Substitutions in a minibinder against a molybdenum ABC transporter ATP-binding protein

The target is the molybdenum ABC transporter ATP-binding protein from Hyphomicrobiales.

Target sequence: MASMVSRIAVVQGADSESIQKLLAAAVAHWRVGGTRVTGVTAEAHGLPDRTCSAGLLRGIGSGDQFPIYLETAPPGTSCHLDARGVEAACASIIDQIANSDLVVLSKFGKLEAMRKGLFPAFEAAIAAGRPVLTAVSAKHRSAWQAFAPAATYLEADKSALTDWWSRLSSA

Starting minibinder sequence: QEEEEDEAYFQLQIRILRRFLEMLKSLPPGSSEFRYYERFIEALIKNIEENGGGDEEFRRLREEYIRYRRRVKQ

Predicted structure:
């Protein structure tokens, strides 16, 4: 029976770094249980004195790393995304989506609002009917809502994520 | 409520189908990109049909795809 829980879920209610750690932990938990999860999560770059925490995308399963920060970012803009890194990450996972149970995509942000970055993976997952778990940057919430108006929103805690997945996977 | 959310999901899939068809028509027939969208369109149509989705707009887009592919591959 199809669940009323949306197949597209957005984690909210915490800062970006906390959400990415939660996604990574949930993915690890589900994969131990046998769930085939495809996608990427974001990790800190480790650079001191930056106002943003994300420095790379990590491929789920493969562990491959894709740097996504610009070393030569303009002054005062501490975190410029390297579109090439995000697009490489997208290309690395997109062929696996049809064989996965769940697709986890780190964020719908500036690039995705322009139909770049991870956007092709969002479309591929939905075209294949696979559930999607993601986060949305505050500045691009309007673009997200236009894209996926029926998405479910989850508070940033483990029980919310596990409850959501449990309902979908038991269907 | 449940019926409204399922319908919204199918409408998203139909919007993606429309976009994929626009992309396909913008690409040279026989290119690798053209074949890529062909496969996505076919998978998407199958998924919509298998899950009991689709409305008149879906059927129109499906027919448009079939006619276009036939014309390009003759």
């Amino acid at each position: 029976m199809a669940s009323m829980v949306s197949r597209i879920a957005v984690v909210q209610g915490a800062d970006s770094e906390s959400i990415q750690k939660l996604l990574a932990a949930a993915v690890a938990h589900w994969r131990v249980g046998g769930t085939r999860v495809t996608g990427v999560t974001a990790e800190a770059h480790g650079l001191p004195d930056r106002t943003c925490s994300a420095g790379l995308l990590r491929g789920i399963g493969s562990g491959d790393q894709f740097p996504i920060y610009l070393e030569t970012a303009p002054p005062g803009t501490s975190c410029h995304l390297d579109a090439r890194g995000v697009e490489a990450a997208c290309a690395s996972i997109i062929d696996q989506i049809a064989n996965s149970d769940l697709v986890v995509l780190s964020k719908f942000g500036k690039l995705e609002a322009m139909r770049k970055g991870l956007f092709p993976a969002f479309e591929a997952a939905i075209a294949a009917g696979r559930p999607v778990l993601t986060a949305v940057s505050a500045k691009h919430r309007s673009a997200w809502q236009a894209f996926a108006p029926a998405a479910t929103y989850l508070e940033a805690d483990k029980s919310a994520l596990t409850d959501w997945w449990s309902r979908l996977s038991s269907a | 409520q449940e019926e409204e959310e399922d319908e919204a999901y199918f409408q998203l899939q139909i919007r993606i189908l429309r976009r994929f068809l626009e992309m396909l028509k913008s690409l040279p027939p026989g290119s690798s990109e053209f074949r890529y969208y062909e496969r996505f369109i076919e998978a998407l149509i199958k998924n919509i049909e298998e899950n009991g989705g689709g409305d008149e707009e879906f059927r129109r887009l499906r027919e448009e795809y079939i006619r276009y592919r036939r014309r390009v591959k003759q």

All structures and binding outcomes described here come from computation, and none has been measured.

Round 1 applies Tyr9Asn/Ile66Phe to the starting design, the first parent, and predicted binding is much weaker. Binder Tyr9, on helix 1, lies against target Arg7, Ile8 and Ile126, while binder Ile66, on helix 3, has no lasting contact with the target. The variant cannot be placed reliably, so its contacts are unknown. Loss of the aromatic ring is the likelier cause, since a small, polar asparagine could not cover the same surface. Neither substitution is kept.

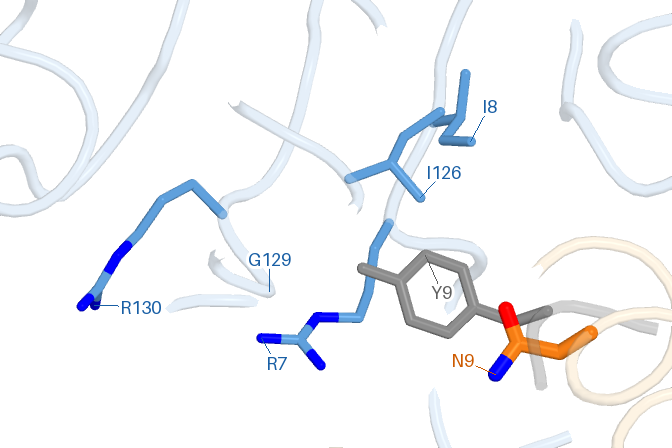
Tyr9Asn with target Arg7, Ile8, Ile126, Gly129 and Arg130, showing the old side chain in gray, the new one in orange and target residues in blue. These views use one predicted model apiece and draw its polar contacts as dashes; a bond that most other predictions lack is treated as absent in the text.

Round 2, Glu2Ala/Leu12Phe, is predicted to impair binding greatly. Binder position 2 gives up only a marginal contact. Binder Leu12, on helix 1, sits among target Ile126, Phe147 and Ala148; phenylalanine reaches target Ile8 and Pro149 but leaves Phe147. Binder Tyr9 also comes off target Ile8 and Ile126, and binder Arg15 loses its hydrogen bond to the target Phe147 backbone. Despite new contacts elsewhere, the larger ring seems to unsettle its neighbours. The parent stays.

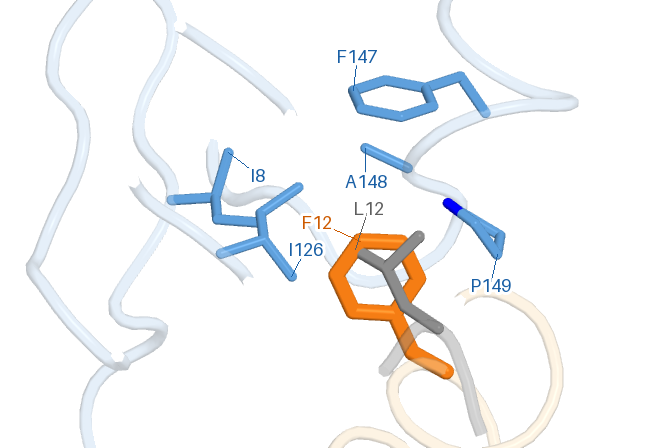
Leu12Phe with target Ile8, Ile126, Phe147, Ala148 and Pro149.

Round 3 tries Glu2Ala/Glu5Met, and predicted binding is stronger. At the start of helix 1, binder Ala2 now rests on the target's own Ala2, and position 5 moves from target Met4 to Ser6. Binder Tyr9 gains a hydrogen bond to the target Arg130 backbone, and binder Arg39 a salt bridge with target Asp95. Uncharged side chains may be easier to tuck against this stretch than glutamates. This variant becomes the parent.

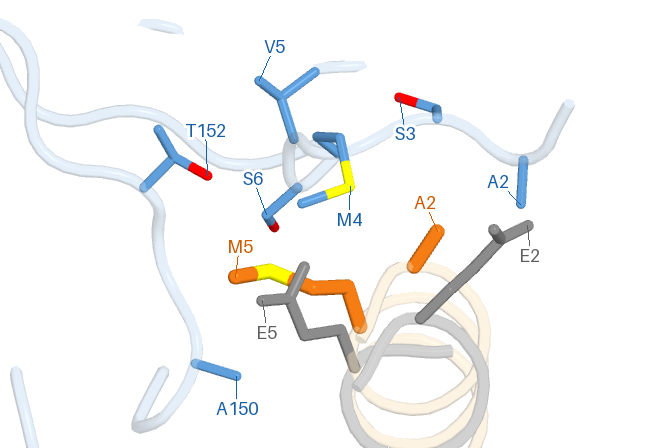
Glu5Met and Glu2Ala with target Ala2 through Ser6, Ala150 and Thr152.

In round 4, Glu33Arg/Phe40Leu is predicted to improve binding. Both sites are on binder helix 2, where position 33 stays clear of the target. Binder Phe40 touches target Ile94 and Ala124, and leucine keeps only Ala124. Binder Ala8 and Phe20 settle onto target Ala150 and Ala127 respectively, while binder Tyr9 and Gln13 give up hydrogen bonds to the target backbone. The smaller side chain may let the helices seat better, though the charge reversal could also contribute. Both substitutions carry forward.

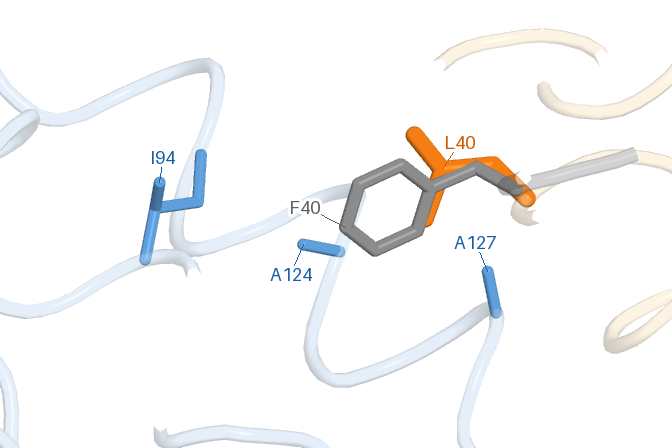
Phe40Leu with target Ile94, Ala124 and Ala127.

Round 5 introduces Leu27Ala/Leu44Ala/Asn47Ser/Arg71Glu, giving stronger predicted binding. Binder positions 27 and 71 lie off the interface. On helix 2, Ala44 still meets target Ala127, and Ser47 fits against target Ala128, which asparagine only skims. Binder Tyr9 gains hydrogen bonds to the backbone of target Ile126 and Arg130. Small side chains plausibly allow a close approach to these target alanines, but no substitution is tested alone. All four enter the parent.

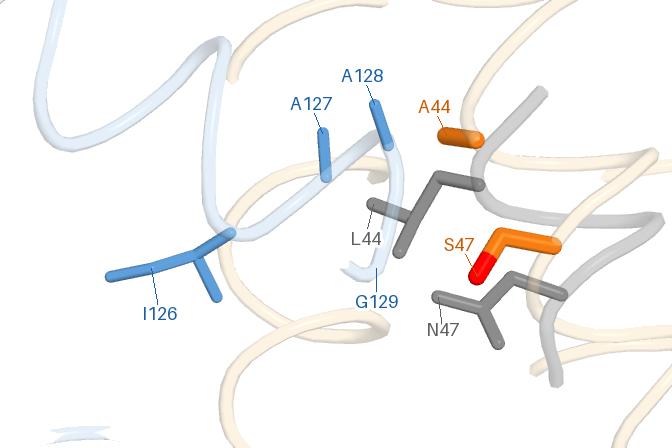
Asn47Ser and Leu44Ala with target Ile126, Ala127, Ala128 and Gly129.

Round 6, Gln1Ser/Ser31Gly, leaves predicted binding about the same. Binder Gln1 only brushes target Met4 and serine makes no persistent contact, while binder loop position 31 is away from the target with either residue. Little changes at the interface, and the parent is retained.

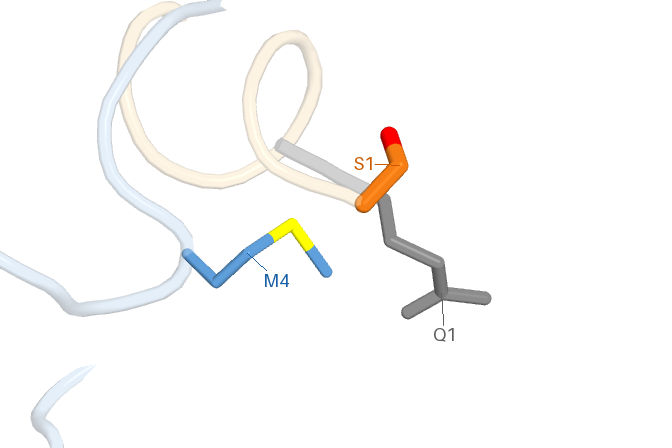
Gln1Ser with target Met4.

Round 7 tests Arg15Lys/Phe20Ile/Tyr36Ile/Ala43Ile, and predicted binding is weaker. On binder helix 1, Lys15 lacks arginine's hydrogen bond to the target Phe147 backbone, and Ile20 only grazes target Ala127, where phenylalanine covers both it and Glu123. On helix 2, Ile36 loses target Ile94 and Ser47 leaves target Ala128. Binder Ile43 adds packing against target Ala98 and Ala128, apparently too little to offset the losses. The variant is dropped.

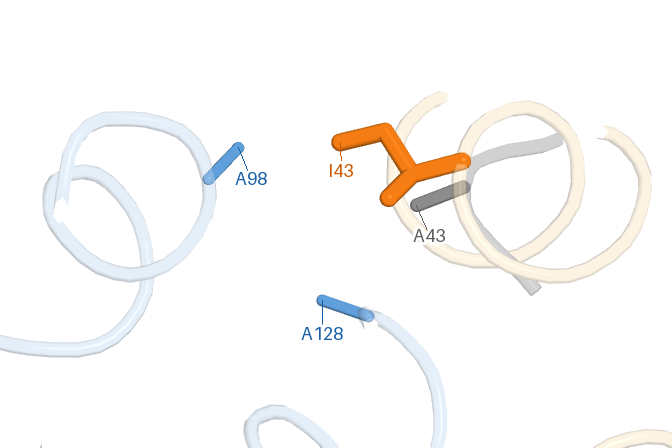
Ala43Ile with target Ala98 and Ala128.

In round 8, Arg15Trp/Arg19Tyr is predicted to impair binding. The parent's helix 1 arginines make polar contacts: Arg15 bonds to the target Phe147 backbone, and Arg19 forms a salt bridge with target Glu123. The rings offer packing instead, Trp15 against target Arg115 and Phe147, and Tyr19 against target Glu123. This removes a positive charge near target Arg115, yet the polar contacts appear to be worth more. Both arginines stay.

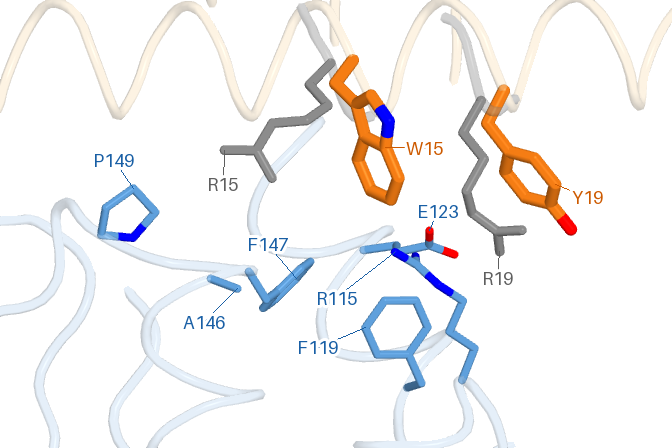
Arg15Trp and Arg19Tyr with target Arg115, Phe119, Glu123, Ala146, Phe147 and Pro149.

Round 9 makes Ala8Gly/Tyr9His/Gln13Arg/Ala43Ile, and predicted binding is far weaker. Binder His9 holds target Arg7 and Ile8 but loses tyrosine's packing with target Ile126 and Gly129, along with its backbone hydrogen bonds. Binder Arg13 keeps the bonds that this parent's glutamine makes to the backbone of target Ile126 and Ala127, and both it and Ile43 add packing. The shorter ring at position 9 is therefore a likely cause, though Gly8 could also destabilize helix 1. Nothing is carried forward.

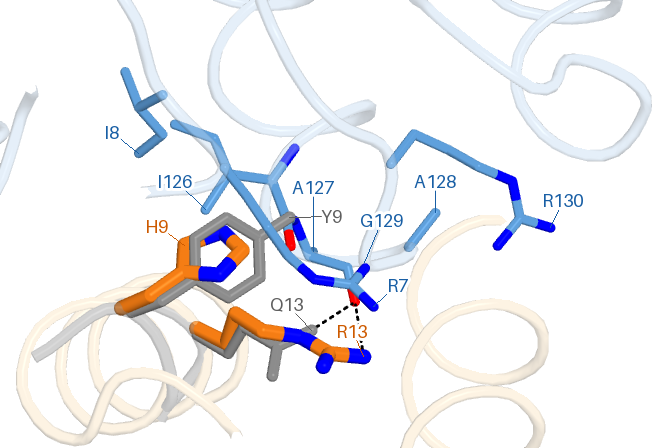
Tyr9His and Gln13Arg with target Arg7, Ile8 and Ile126 through Arg130.

With Gln1Ser/Lys73Gly in round 10, predicted binding is essentially unchanged. Binder Ser1 grazes target Met4 as glutamine does, and position 73 on helix 3 does not engage the target. Binder Ile16 slips off target Phe147 at no evident cost. The parent stands.

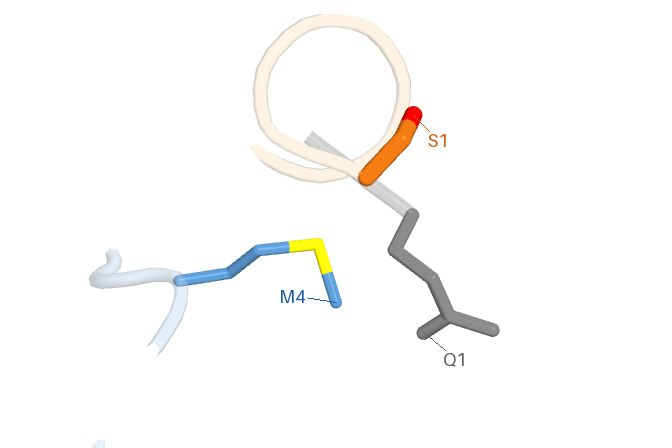
Gln1Ser beside target Met4.

Round 11, Ala2Ile/Tyr9Ala/Phe20Val/Leu40Asp, is predicted to impair binding severely. No dependable bound arrangement emerges, so any explanation rests on the parent's contacts. Binder position 2 is peripheral, but the variant loses the ring spanning target Arg7, Ile8 and Ile126 and the ring over target Glu123 and Ala127. It also puts a charge where leucine meets target Ala124. Any of these could be costly, and the set is discarded.

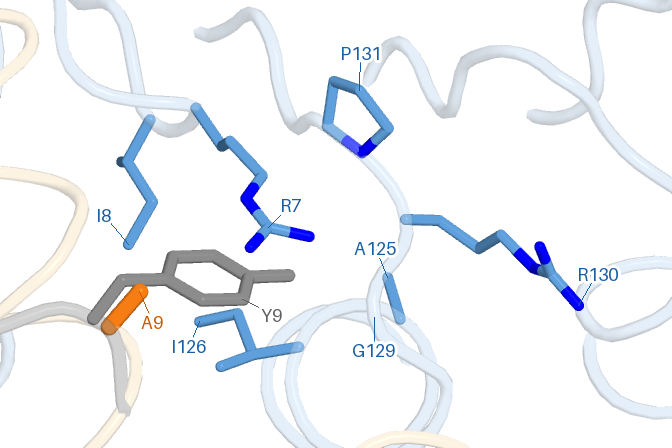
Tyr9Ala, with the variant laid onto the parent's pose, near target Arg7, Ile8, Ile126, Gly129 and Arg130.

Round 12 tries Ala2His/Ala43Leu, and predicted binding holds about level. Binder His2 only skims target Met4. Binder Leu43 reaches target Ala98 and Ala128, while binder Ile16 loses target Phe147. Position 43 seems to have room for a larger hydrophobic side chain without clear benefit, which suggests that Ala43Ile is not the main problem in rounds 7 and 9. The parent is kept.

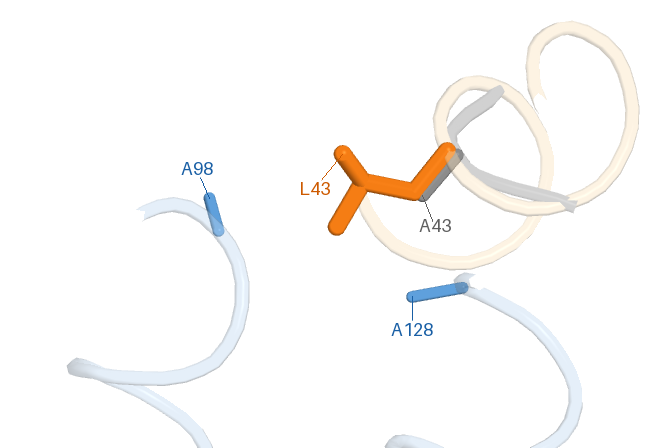
Ala43Leu with target Ala98 and Ala128.

In round 13, Ala2His/Met5Thr/Ile16Glu/Arg39Asn gives much weaker predicted binding. Binder Ile16, in the middle of helix 1, lies against target Glu123, Ile126 and Phe147. Glutamate gives up that packing and sets a negative charge beside target Glu123. Binder Asn39 loses the salt bridge to target Asp95, and binder Thr5 shifts from target Ser6 to Val5. Since Ala2His appears tolerated in round 12, these three probably account for the result, with repulsion at position 16 a strong suspect. None is adopted.

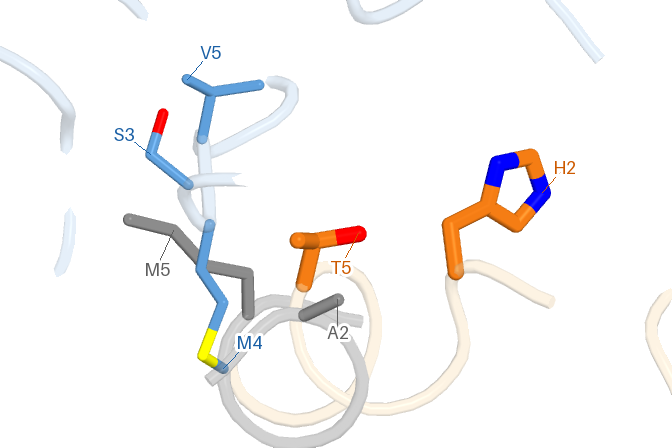
Met5Thr and Ala2His, with the old binder laid onto the new pose, near target Ser3, Met4 and Val5.

Round 14 pairs Leu12Phe/Phe20Val, and predicted binding is far weaker. Binder Phe12 keeps leucine's partners this time and adds target Ile8, but binder Val20 hardly reaches target Glu123 and leaves Ala127. Binder Ser47 also comes off target Ala128. Lost coverage at position 20 may explain the outcome, and round 2 suggests that phenylalanine fits position 12 poorly, although its own contacts here do not show it. The parent remains.

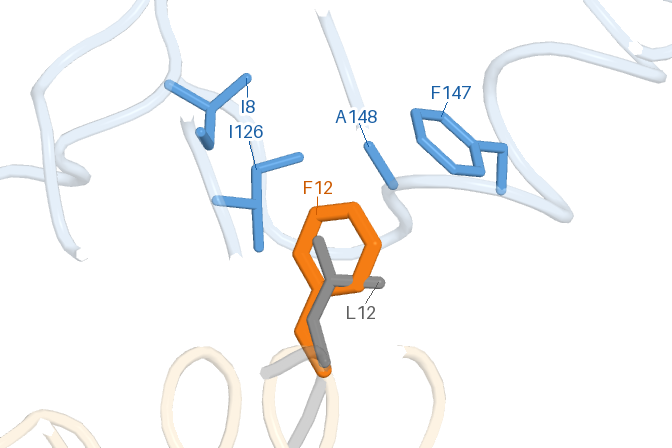
Leu12Phe with target Ile8, Ile126, Phe147 and Ala148.

Round 15, Gln1Tyr/Glu3Gln/Leu12Asn/Asn51Met, is predicted to impair binding sharply. The variant has no trustworthy placement on the target. In the parent, binder positions 1, 3 and 51 make marginal contact at most, whereas Leu12 occupies the hydrophobic patch of target Ile126, Phe147 and Ala148. A polar amide in that patch is the most plausible cause. The substitutions are set aside.

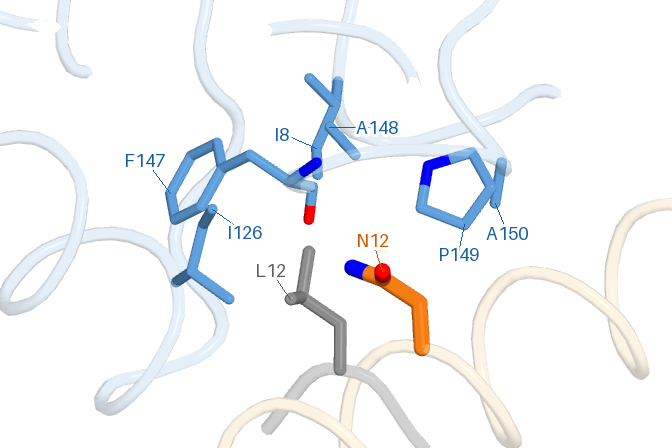
Leu12Asn with target Ile8, Ile126 and Phe147 through Ala150.

Round 16 applies Glu3Gln/Tyr9Lys/Leu12Tyr/Phe20Leu, and predicted binding is much weaker. The binder is modelled in a different position, with Lys9 forming a salt bridge to target Asp64, Tyr12 against target Phe66 and Ala88, and Leu20 brushing target Leu70. Binder Gln3 stays out of contact. Changing three packing residues of helix 1 together probably spoils the fit to the original site. The parent is unchanged.

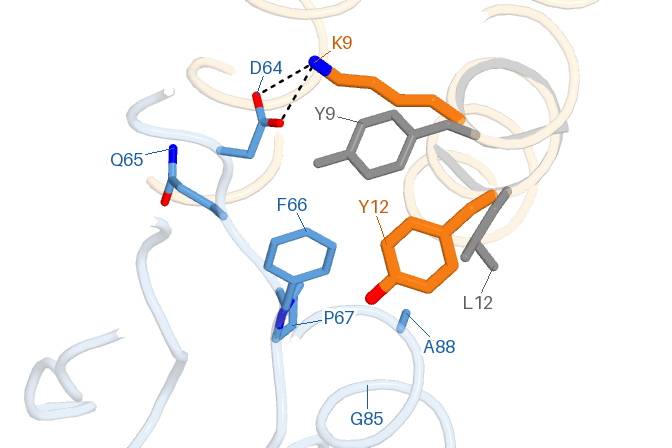
Tyr9Lys and Leu12Tyr, with the old binder laid onto the new pose, near target Asp64, Phe66 and Ala88.

Round 17, Gln1Ser/Asp6Arg/Tyr36His/Asn51Asp, is predicted to improve binding. On binder helix 2, Asp51 forms a salt bridge with target Arg7, which asparagine only grazes, and His36 keeps tyrosine's contact with target Ile94. Binder positions 1 and 6 remain marginal. Binder Ala43 closes onto target Ala128 and binder Ser47 bonds to the target Gly129 backbone, while binder Tyr9 releases target Gly129 and Arg130. The new charge pair is a reasonable explanation, though it is not tested alone. All four substitutions are kept.

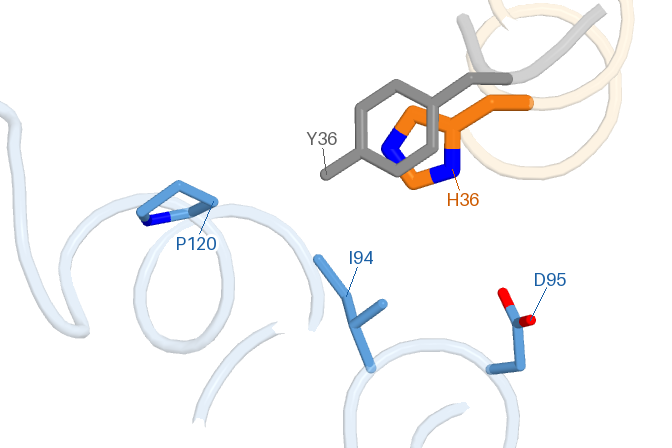
Tyr36His with target Ile94, Asp95 and Pro120.

The round 17 design is the best overall, with predicted binding much stronger than that of the starting design.

Final sequence: SAEEMREAYFQLQIRILRRFLEMLKSAPPGSSRFRHYERLIEAAIKSIEEDGGGDEEFRRLREEYIRYRREVKQ

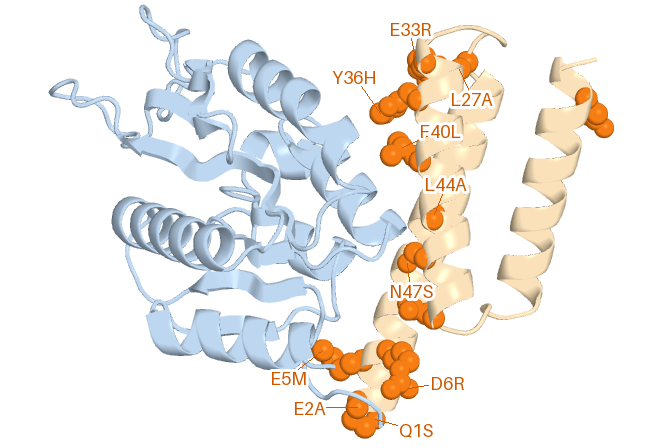
The whole final complex, with the target in pale blue, the binder in pale orange and side chains that differ from the start as orange spheres.

The predictions favor a binder whose first helix lays a hydrophobic stripe around target Ile126. That means tyrosine at binder position 9, reaching target Arg7 and Ile8 and bonding to the Ile126 backbone; leucine at 12, against target Phe147 and Ala148; isoleucine at 16; and phenylalanine at 20, over target Glu123 and Ala127. Alongside them, binder Gln13 and Arg15 bond to the target backbone and Arg19 pairs with target Glu123. Uncharged Ala2 and Met5 on the binder suit the target's N-terminal stretch.

On helix 2, the predictions favor modest side chains facing target Ala124, Ala127 and Ala128: leucine at 40, alanine at 44 and serine at 47, with some latitude at 43. A ring at binder position 36 covers target Ile94, and complementary charges flank the patch, binder Arg39 with target Asp95 and binder Asp51 with target Arg7.

They disfavor replacing binder Tyr9, putting an aromatic or polar residue at 12, placing an acid at 16, shrinking Phe20, and trading the arginines at 15 and 19 for rings. Because every round changes several residues, these preferences are inferred from combinations and are best supported at positions 9, 12 and 20, where different replacements repeatedly accompany weaker predicted binding.